Side-chain swaps in a minibinder against a Methylobacterium TY-Chap domain protein

The target is the TY-Chap N-terminal domain-containing protein from Methylobacterium.

Target sequence: MTGPRRSFVAAALALLLAQAAEAAPTPRDQFVTDHLCAVRTRLTHIHERGPRDTSRNRFLVVAIRGEPQSYVQCIFVDEDRTMLCEASSGAYRDRDDSGIRRHLRPEAVAALHRLGFSQPDPKSNFQRTVDLGMPPDLDIPARLILTALFDAYDGAGAQALDMHAPMAGGEPACGVASAGRSEPMTTM

Starting binder sequence: MSEEEVRLVEGRILFLFFLIIEEGKEELFKQLDDLTKELIKKFGEEKASEEVLEIYEEAKKELEK

Predicted starting complex, target first:
């Protein structure tokens, strides 16, 4: 039994480092984490304006930049107790006849179904309601939006998003943490 | 058609409007115009919000410049 304490310390350190490495977020988790604050902040601003200021303009659209047909929209309903969310089926595609983007791939449809979306009509967009609770938990719809964008429309964790809402104000203050750009450690 | 479904359609039209005006994606105006006309035809002007029609007319006017 030679030096068990030093061996245990080294093994404990190795296990801790291995645990940190194994706990690294998946690309999907990273995508959701990277965008969650911006989406939540937009939804929060819409919620806080209330019905008196905005009449009917209480929705957020989030789309893959450069792919305006790859989007999810959610609108507040029922006095902000619920959101009605819509995911693009391609039914209203632009006119360039790219065909391939007109209908989602089976894998994308399956992903939307797993997320609880369905089509009320085969030619319609996919829809789902989301209960927000009391007080409204806006992370619920924000995570749904981002998960749907990742699972059904993009799959890449670093995609830029376009976010659109009426009367949105300035950009979300989710930090200027583009420190990842200034990091020299992308040498892997 | 439910009131919620009408509001989703209004949101889609406003989304295209924002892309055209704020992002400069003028190629999408034809799609906006076609969608708006189809909605009015399918559901009648009573169900289309006056706000959406006003925004559509403003976007159309801007595009014609």
């Amino acid at each position: 039994m030679t030096g068990p304490r030093r061996s245990f310390v080294a093994a404990a350190l190795a296990l801790l480092l291995a645990q940190a490495a194994e706990a690294a977020p998946t690309p999907r988790d990273q995508f959701v984490t990277d965008h969650l604050c911006a989406v939540r902040t937009r939804l929060t601003h819409i919620h806080e304006r209330g019905p008196r200021d905005t009449s009917r303009n209480r929705f957020l659209v989030v789309a893959i930049r450069g792919e305006p047909q790859s989007y999810v929209q959610c609108i507040f309903v029922d006095e902000d107790r619920t959101m009605l969310c819509e995911a693009s089926s391609g039914a209203y595609r632009d006119r360039d006849d790219s065909g391939i983007r007109r209908h989602l791939r089976p894998e994308a449809v399956a992903a939307l179904h797993r997320l609880g979306f369905s089509q009320p009509d085969p030619k319609s967009n996919f829809q789902r309601t989301v209960d927000l609770g009391m007080p409204p938990d806006l992370d619920i719809p924000a995570r749904l939006i981002l998960t749907a964008l990742f699972d059904a429309y993009d799959g890449a964790g670093a995609q830029a998003l376009d976010m659109h809402a009426p009367m949105a104000g300035g950009e979300p203050a989710c930090g200027v943490a583009s420190a990842g750009r200034s990091e020299p450690m992308t040498t892997m | 058609m439910s009131e919620e479904e009408v509001r989703l359609v209004e949101g889609r039209i406003l989304f295209l409007f924002f892309l055209i005006i704020e992002e400069g994606k003028e190629e999408l105006f034809k799609q906006l115009d076609d969608l708006t006309k189809e909605l009015i035809k399918k559901f009648g002007e009573e169900k289309a919000s006056e706000e959406v029609l006003e925004i559509y007319e403003e976007a159309k006017k801007e595009l014609e410049k």

All structures and binding effects here are computed predictions, with no experimental measurement behind them.

Trial 1 makes the swaps E10L, G11E and F18R in the binder's first helix and scores below the starting design. Neither sequence settles into a reliable pose on the target, so contacts cannot explain the drop. The starting design remains the template, the best design so far and the one that receives the next swaps.

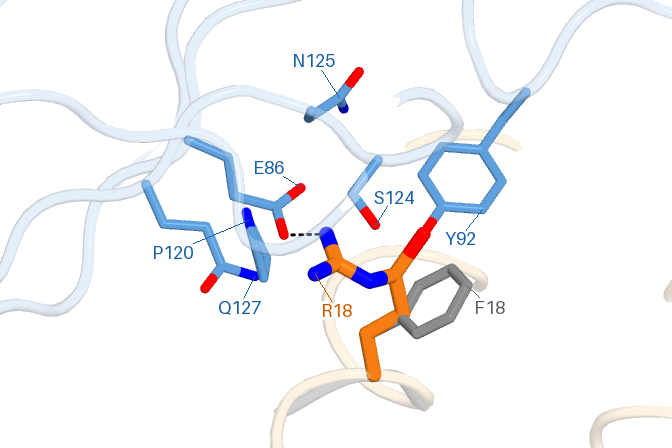
F18R near target E86, Y92 and Q127, with the old binder laid onto the new pose, the old side chain gray, the new one orange and target residues blue. Only one of the repeated predictions is pictured each time, with dashes for its possible hydrogen bonds; only those that persist from model to model count as bonds in the text.

Trial 2, L14V in helix 1 with L35P in helix 2, ranks lower. The placement is still uncertain. Proline tends to disrupt helices, but its effect cannot be separated from that of the valine.

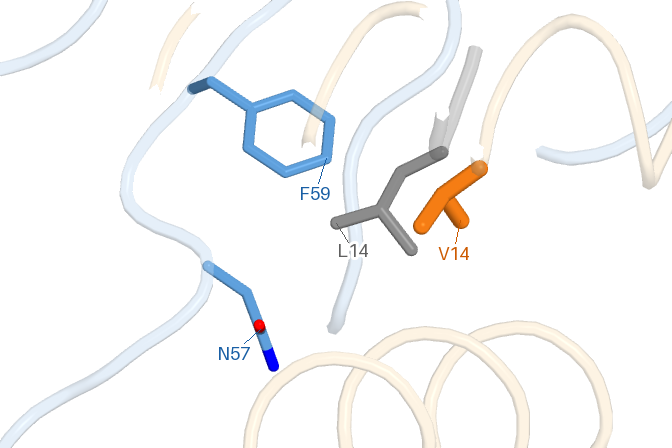
L14V with target N57 and F59.

Trial 3 pairs E4D in helix 1 with K25P in the loop that follows, and it too ranks lower. Shortening an acid and stiffening the loop yields no dependable pose to interpret.

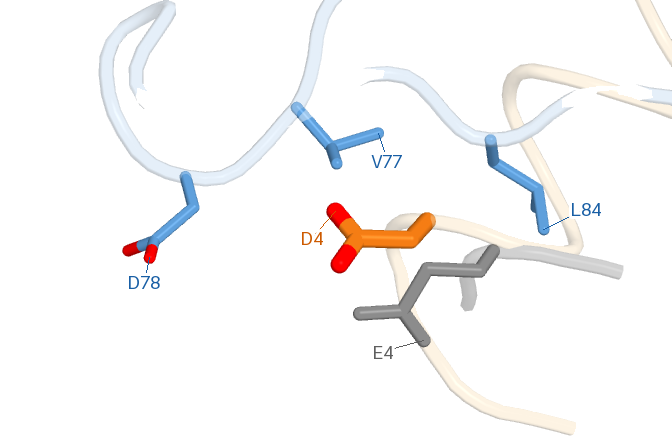
E4D with target V77, D78 and L84.

Trial 4, L8R alone, scores below the template. A hydrophobic side chain on helix 1 becomes a charged one, though without a trustworthy pose the reason for the loss stays open.

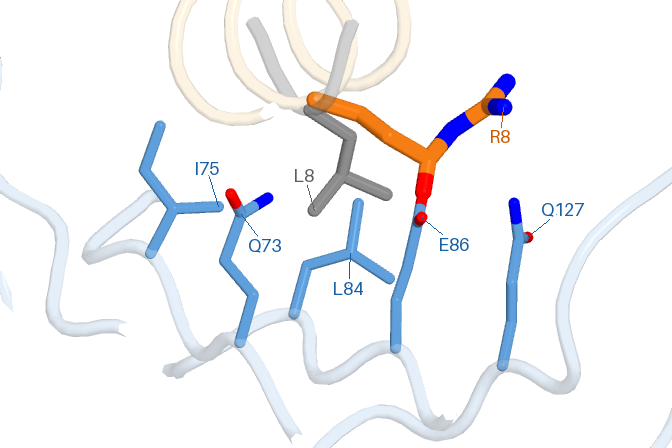
L8R with target Q73, I75, L84, E86 and Q127.

In trial 5, E10D and E23P rank lower. Both suit a helix less well than glutamate does, and the binder's position remains unresolved.

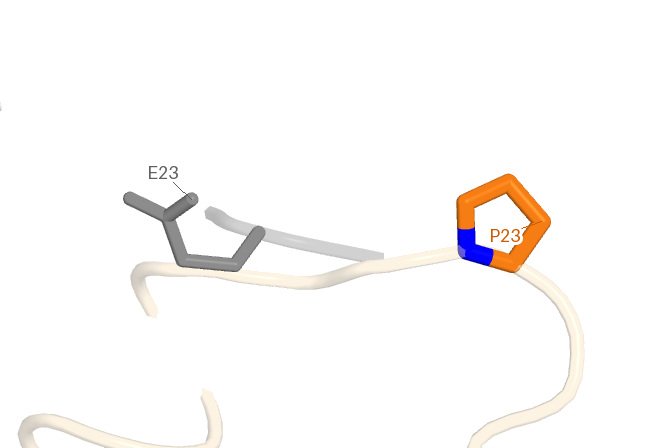
E23P, with the old binder laid onto the new pose and no target residue close enough to draw.

Trial 6 introduces V9M and R12L and is expected to enhance affinity. A confident pose appears, with binder M9 against target Y92 and binder L12 against target V61, Y71, Q73 and Y92. Leucine plausibly fits this largely nonpolar, aromatic patch better than a charged arginine, although the swaps are not tested separately. The pair goes into the template.

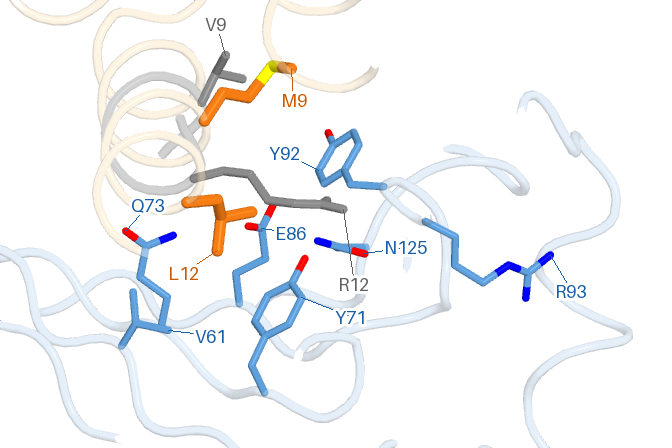
R12L and V9M with target V61, Y71, Q73 and Y92.

With L14Q, F18R and T36I, trial 7 scores far below the new template. Binder L14 rests on target F59 beforehand, binder F18 rests on target H164, and T36 in helix 2 has no consistent partner. Afterwards the pose is unreliable, and no single swap can be blamed.

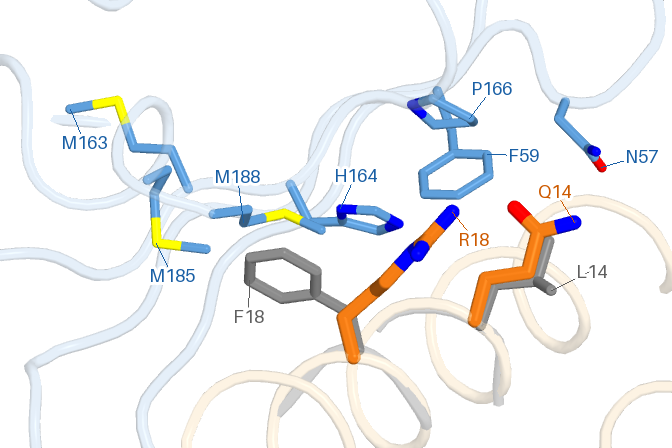
F18R and L14Q near target F59, H164 and M188, with the variant laid onto the earlier design's pose.

Trial 8 combines E3D, F17L and F18R and ranks far lower, again losing the defined pose. Of the replaced residues, only F18 steadily touches the target, at H164. Removing neighboring aromatic rings could also affect the binder's own packing.

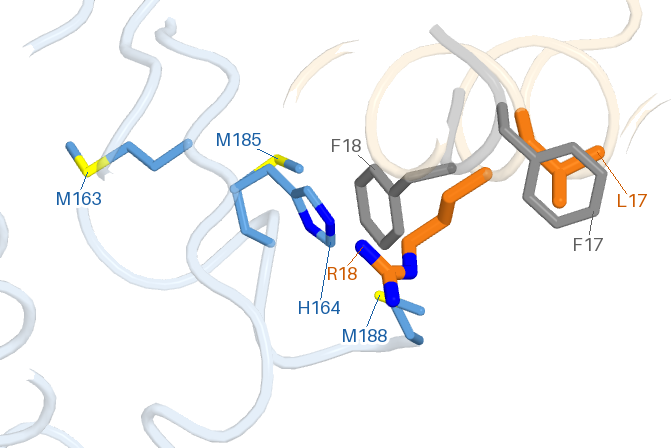
F18R and F17L near target H164, M185 and M188, with the variant laid onto the earlier design's pose.

Trial 9 tries F18R with L32A and A48V, and it ranks higher. Binder R18 keeps the contact with target H164 and also reaches M188, as a long, flexible side chain can. A32 in helix 2, like the leucine before it, has no regular contact, while V48 in a loop now grazes target R56. Elsewhere, binder F15 gains target P68, binder L19 leaves target D162, and binder Q31 leaves target D94. Arginine is evidently acceptable at position 18, so the earlier losses probably depend on its companion swaps. All three changes are carried forward, with the credit undivided.

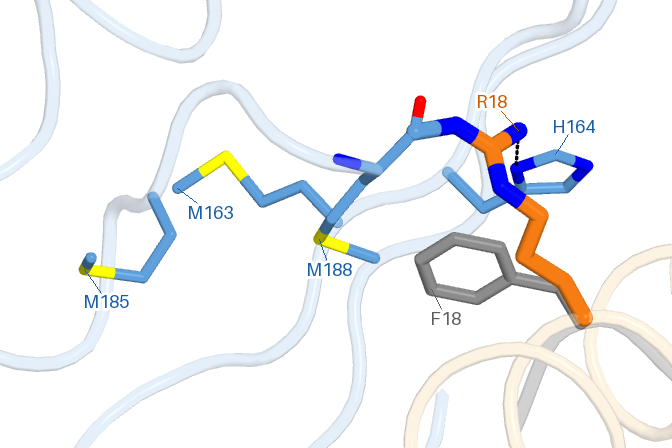
F18R with target M163, H164, M185 and M188.

Trial 10, L12E, is expected to reduce affinity sharply. Binder L12 lies against target Y71 and Y92, and with glutamate there no convincing pose remains. Burying a charge against these rings is probably costly, which also fits the uncertain placement of the designs with R12.

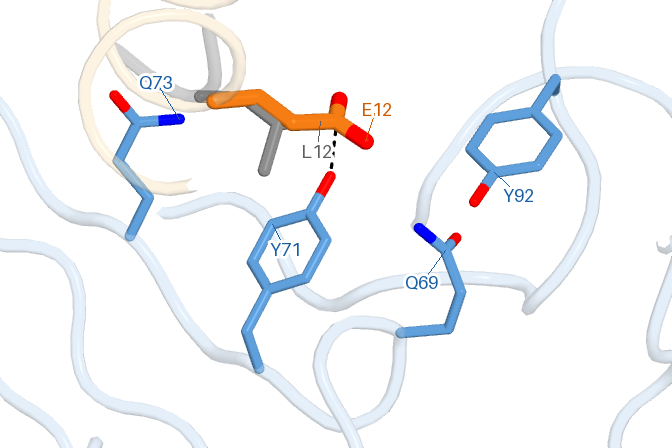
L12E with target Q69, Y71, Q73 and Y92.

F15L, in trial 11, scores far below the template. Binder F15 spans target V61, A63, P68, D162 and H164. Leucine keeps A63, P68 and H164 but loses V61 and D162, and new contacts from binder L8 to target C74 and binder L14 to target P166 do not compensate. The site appears to need the size or flat face of the ring, beyond hydrophobicity alone.

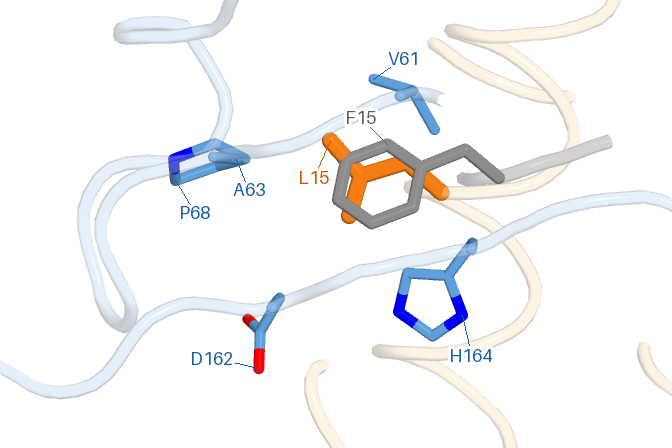
F15L with target V61, A63, P68, D162 and H164.

Trial 12 tests L14Q by itself and scores above the template. Both leucine and glutamine lie on target F59, so the contacts do not account for the gain. Perhaps a partly exposed position suits a side chain that packs with its stem and offers a polar tip to water. Q14 is kept. The template now holds two of the swaps from trial 7, suggesting that the loss there involves T36I or the different background.

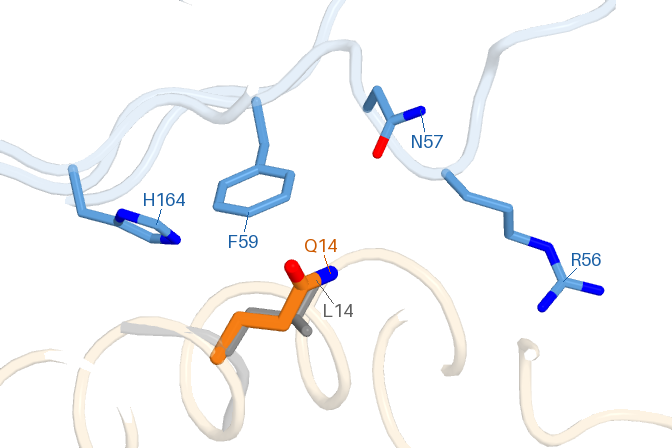
L14Q with target R56, N57, F59 and H164.

Trial 13, R7L, ranks about level with the template. Leucine preserves the packing of binder R7 on target S55 and I75 but gives up its hydrogen bond to the backbone of target F76. The bond from binder Q31 to target Q69 also disappears. These bonds seem dispensable here, or their loss is offset. The template retains R7.

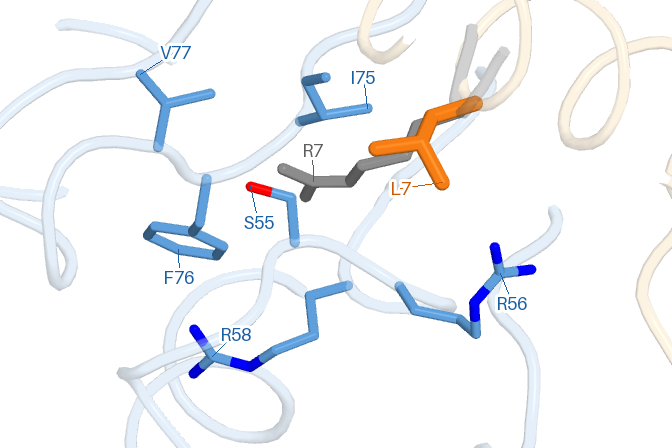
R7L with target S55, I75 and F76.

Trial 14 makes G11L and Q31V and ranks far lower. Binder G11 lightly brushes target F59, V61, Q73 and H164, while binder Q31 hydrogen-bonds to target Q69 and the backbone of Y92. The variant takes a different pose, with L11 on target Y71 and Y92 and V31 just reaching I75. Glycine may let helix 1 lie closer than leucine allows, but valine also cannot make the glutamine's side-chain bonds, and either could drive the shift.

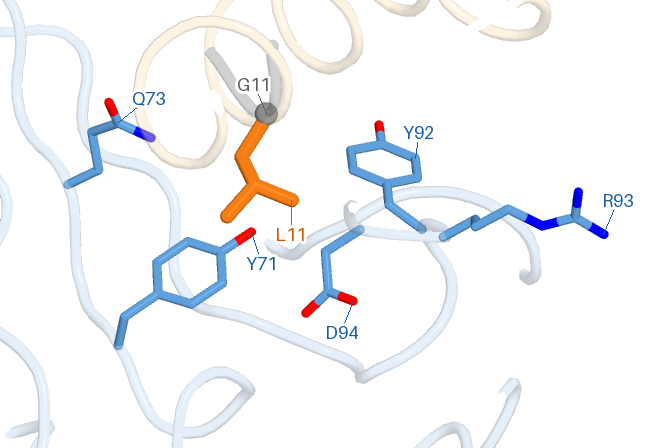
G11L with target Y71, Q73 and Y92, with the old binder laid onto the new pose.

In trial 15, Q14L, L16K and E23Q score far below the template, and the pose becomes uncertain. Beforehand, binder Q14 sits on target F59, L16 skims target P68, and E23 lies near the like charge of target D162. Any relief of that repulsion is outweighed. Earlier designs hold a pose with L14, so the new charge at position 16 is a suspect, though it is not isolated.

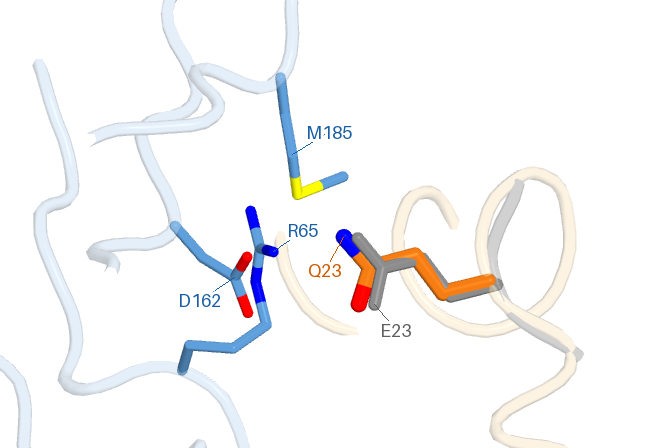
E23Q near target R65, D162 and M185, with the variant laid onto the earlier design's pose.

Trial 16, L19W with E51T, is expected to reduce affinity greatly. In the template, binder L19 fits against target P68 and M185, and E51 in helix 3 hydrogen-bonds to target N57. The variant has no reliable pose. Tryptophan may be too bulky, threonine may be too short to reach, or both.

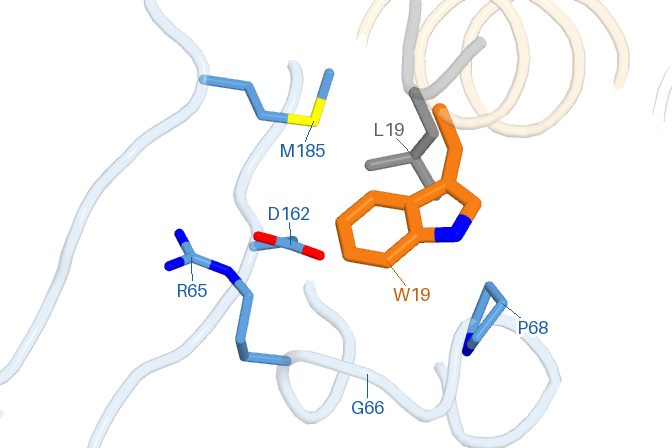
L19W near target P68, D162 and M185, with the variant laid onto the earlier design's pose.

The best design overall comes from trial 12 and carries V9M, R12L, L14Q, F18R, L32A and A48V. It ranks far higher than the start, and its predicted interface is confident.

Final binder sequence: MSEEEVRLMEGLIQFLFRLIIEEGKEELFKQADDLTKELIKKFGEEKVSEEVLEIYEEAKKELEK

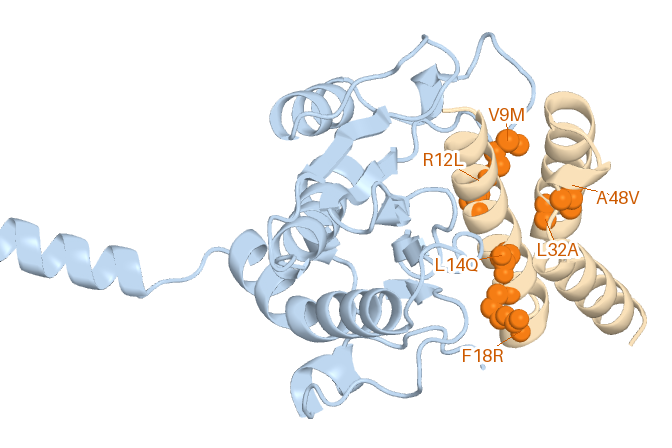
The whole final complex, with the target pale blue, the binder pale orange and side chains that differ from the start as orange spheres.

For this target, the predictions favor a binder that lays helix 1 across the target's strands. The clearest preferences are an uncharged, hydrophobic leucine at binder position 12, against target Y71 and Y92, and phenylalanine at 15, over target V61, A63, P68 and H164. Around them, binder M9 and L35 also cover target Y92, L8 meets target I75 and L84, and L19 and L28 meet target P68.

Polar side chains suit the margins. Glutamine is preferred to leucine at binder position 14 by target F59, arginine fits at 18 along target H164, M185 and T187, and position 7 accepts arginine or leucine. The model also has a salt bridge from binder E10 to target R56 and hydrogen bonds from binder Q31 to target Q69 and Y92 and from binder E51 to target N57, none tested by a lone swap at that position.

The predictions argue most firmly against a charge at binder position 12 and against shrinking F15 to leucine. Added bulk at 11 or 19, lysine at 16 and prolines within helices also merit caution, though each appears only alongside other swaps.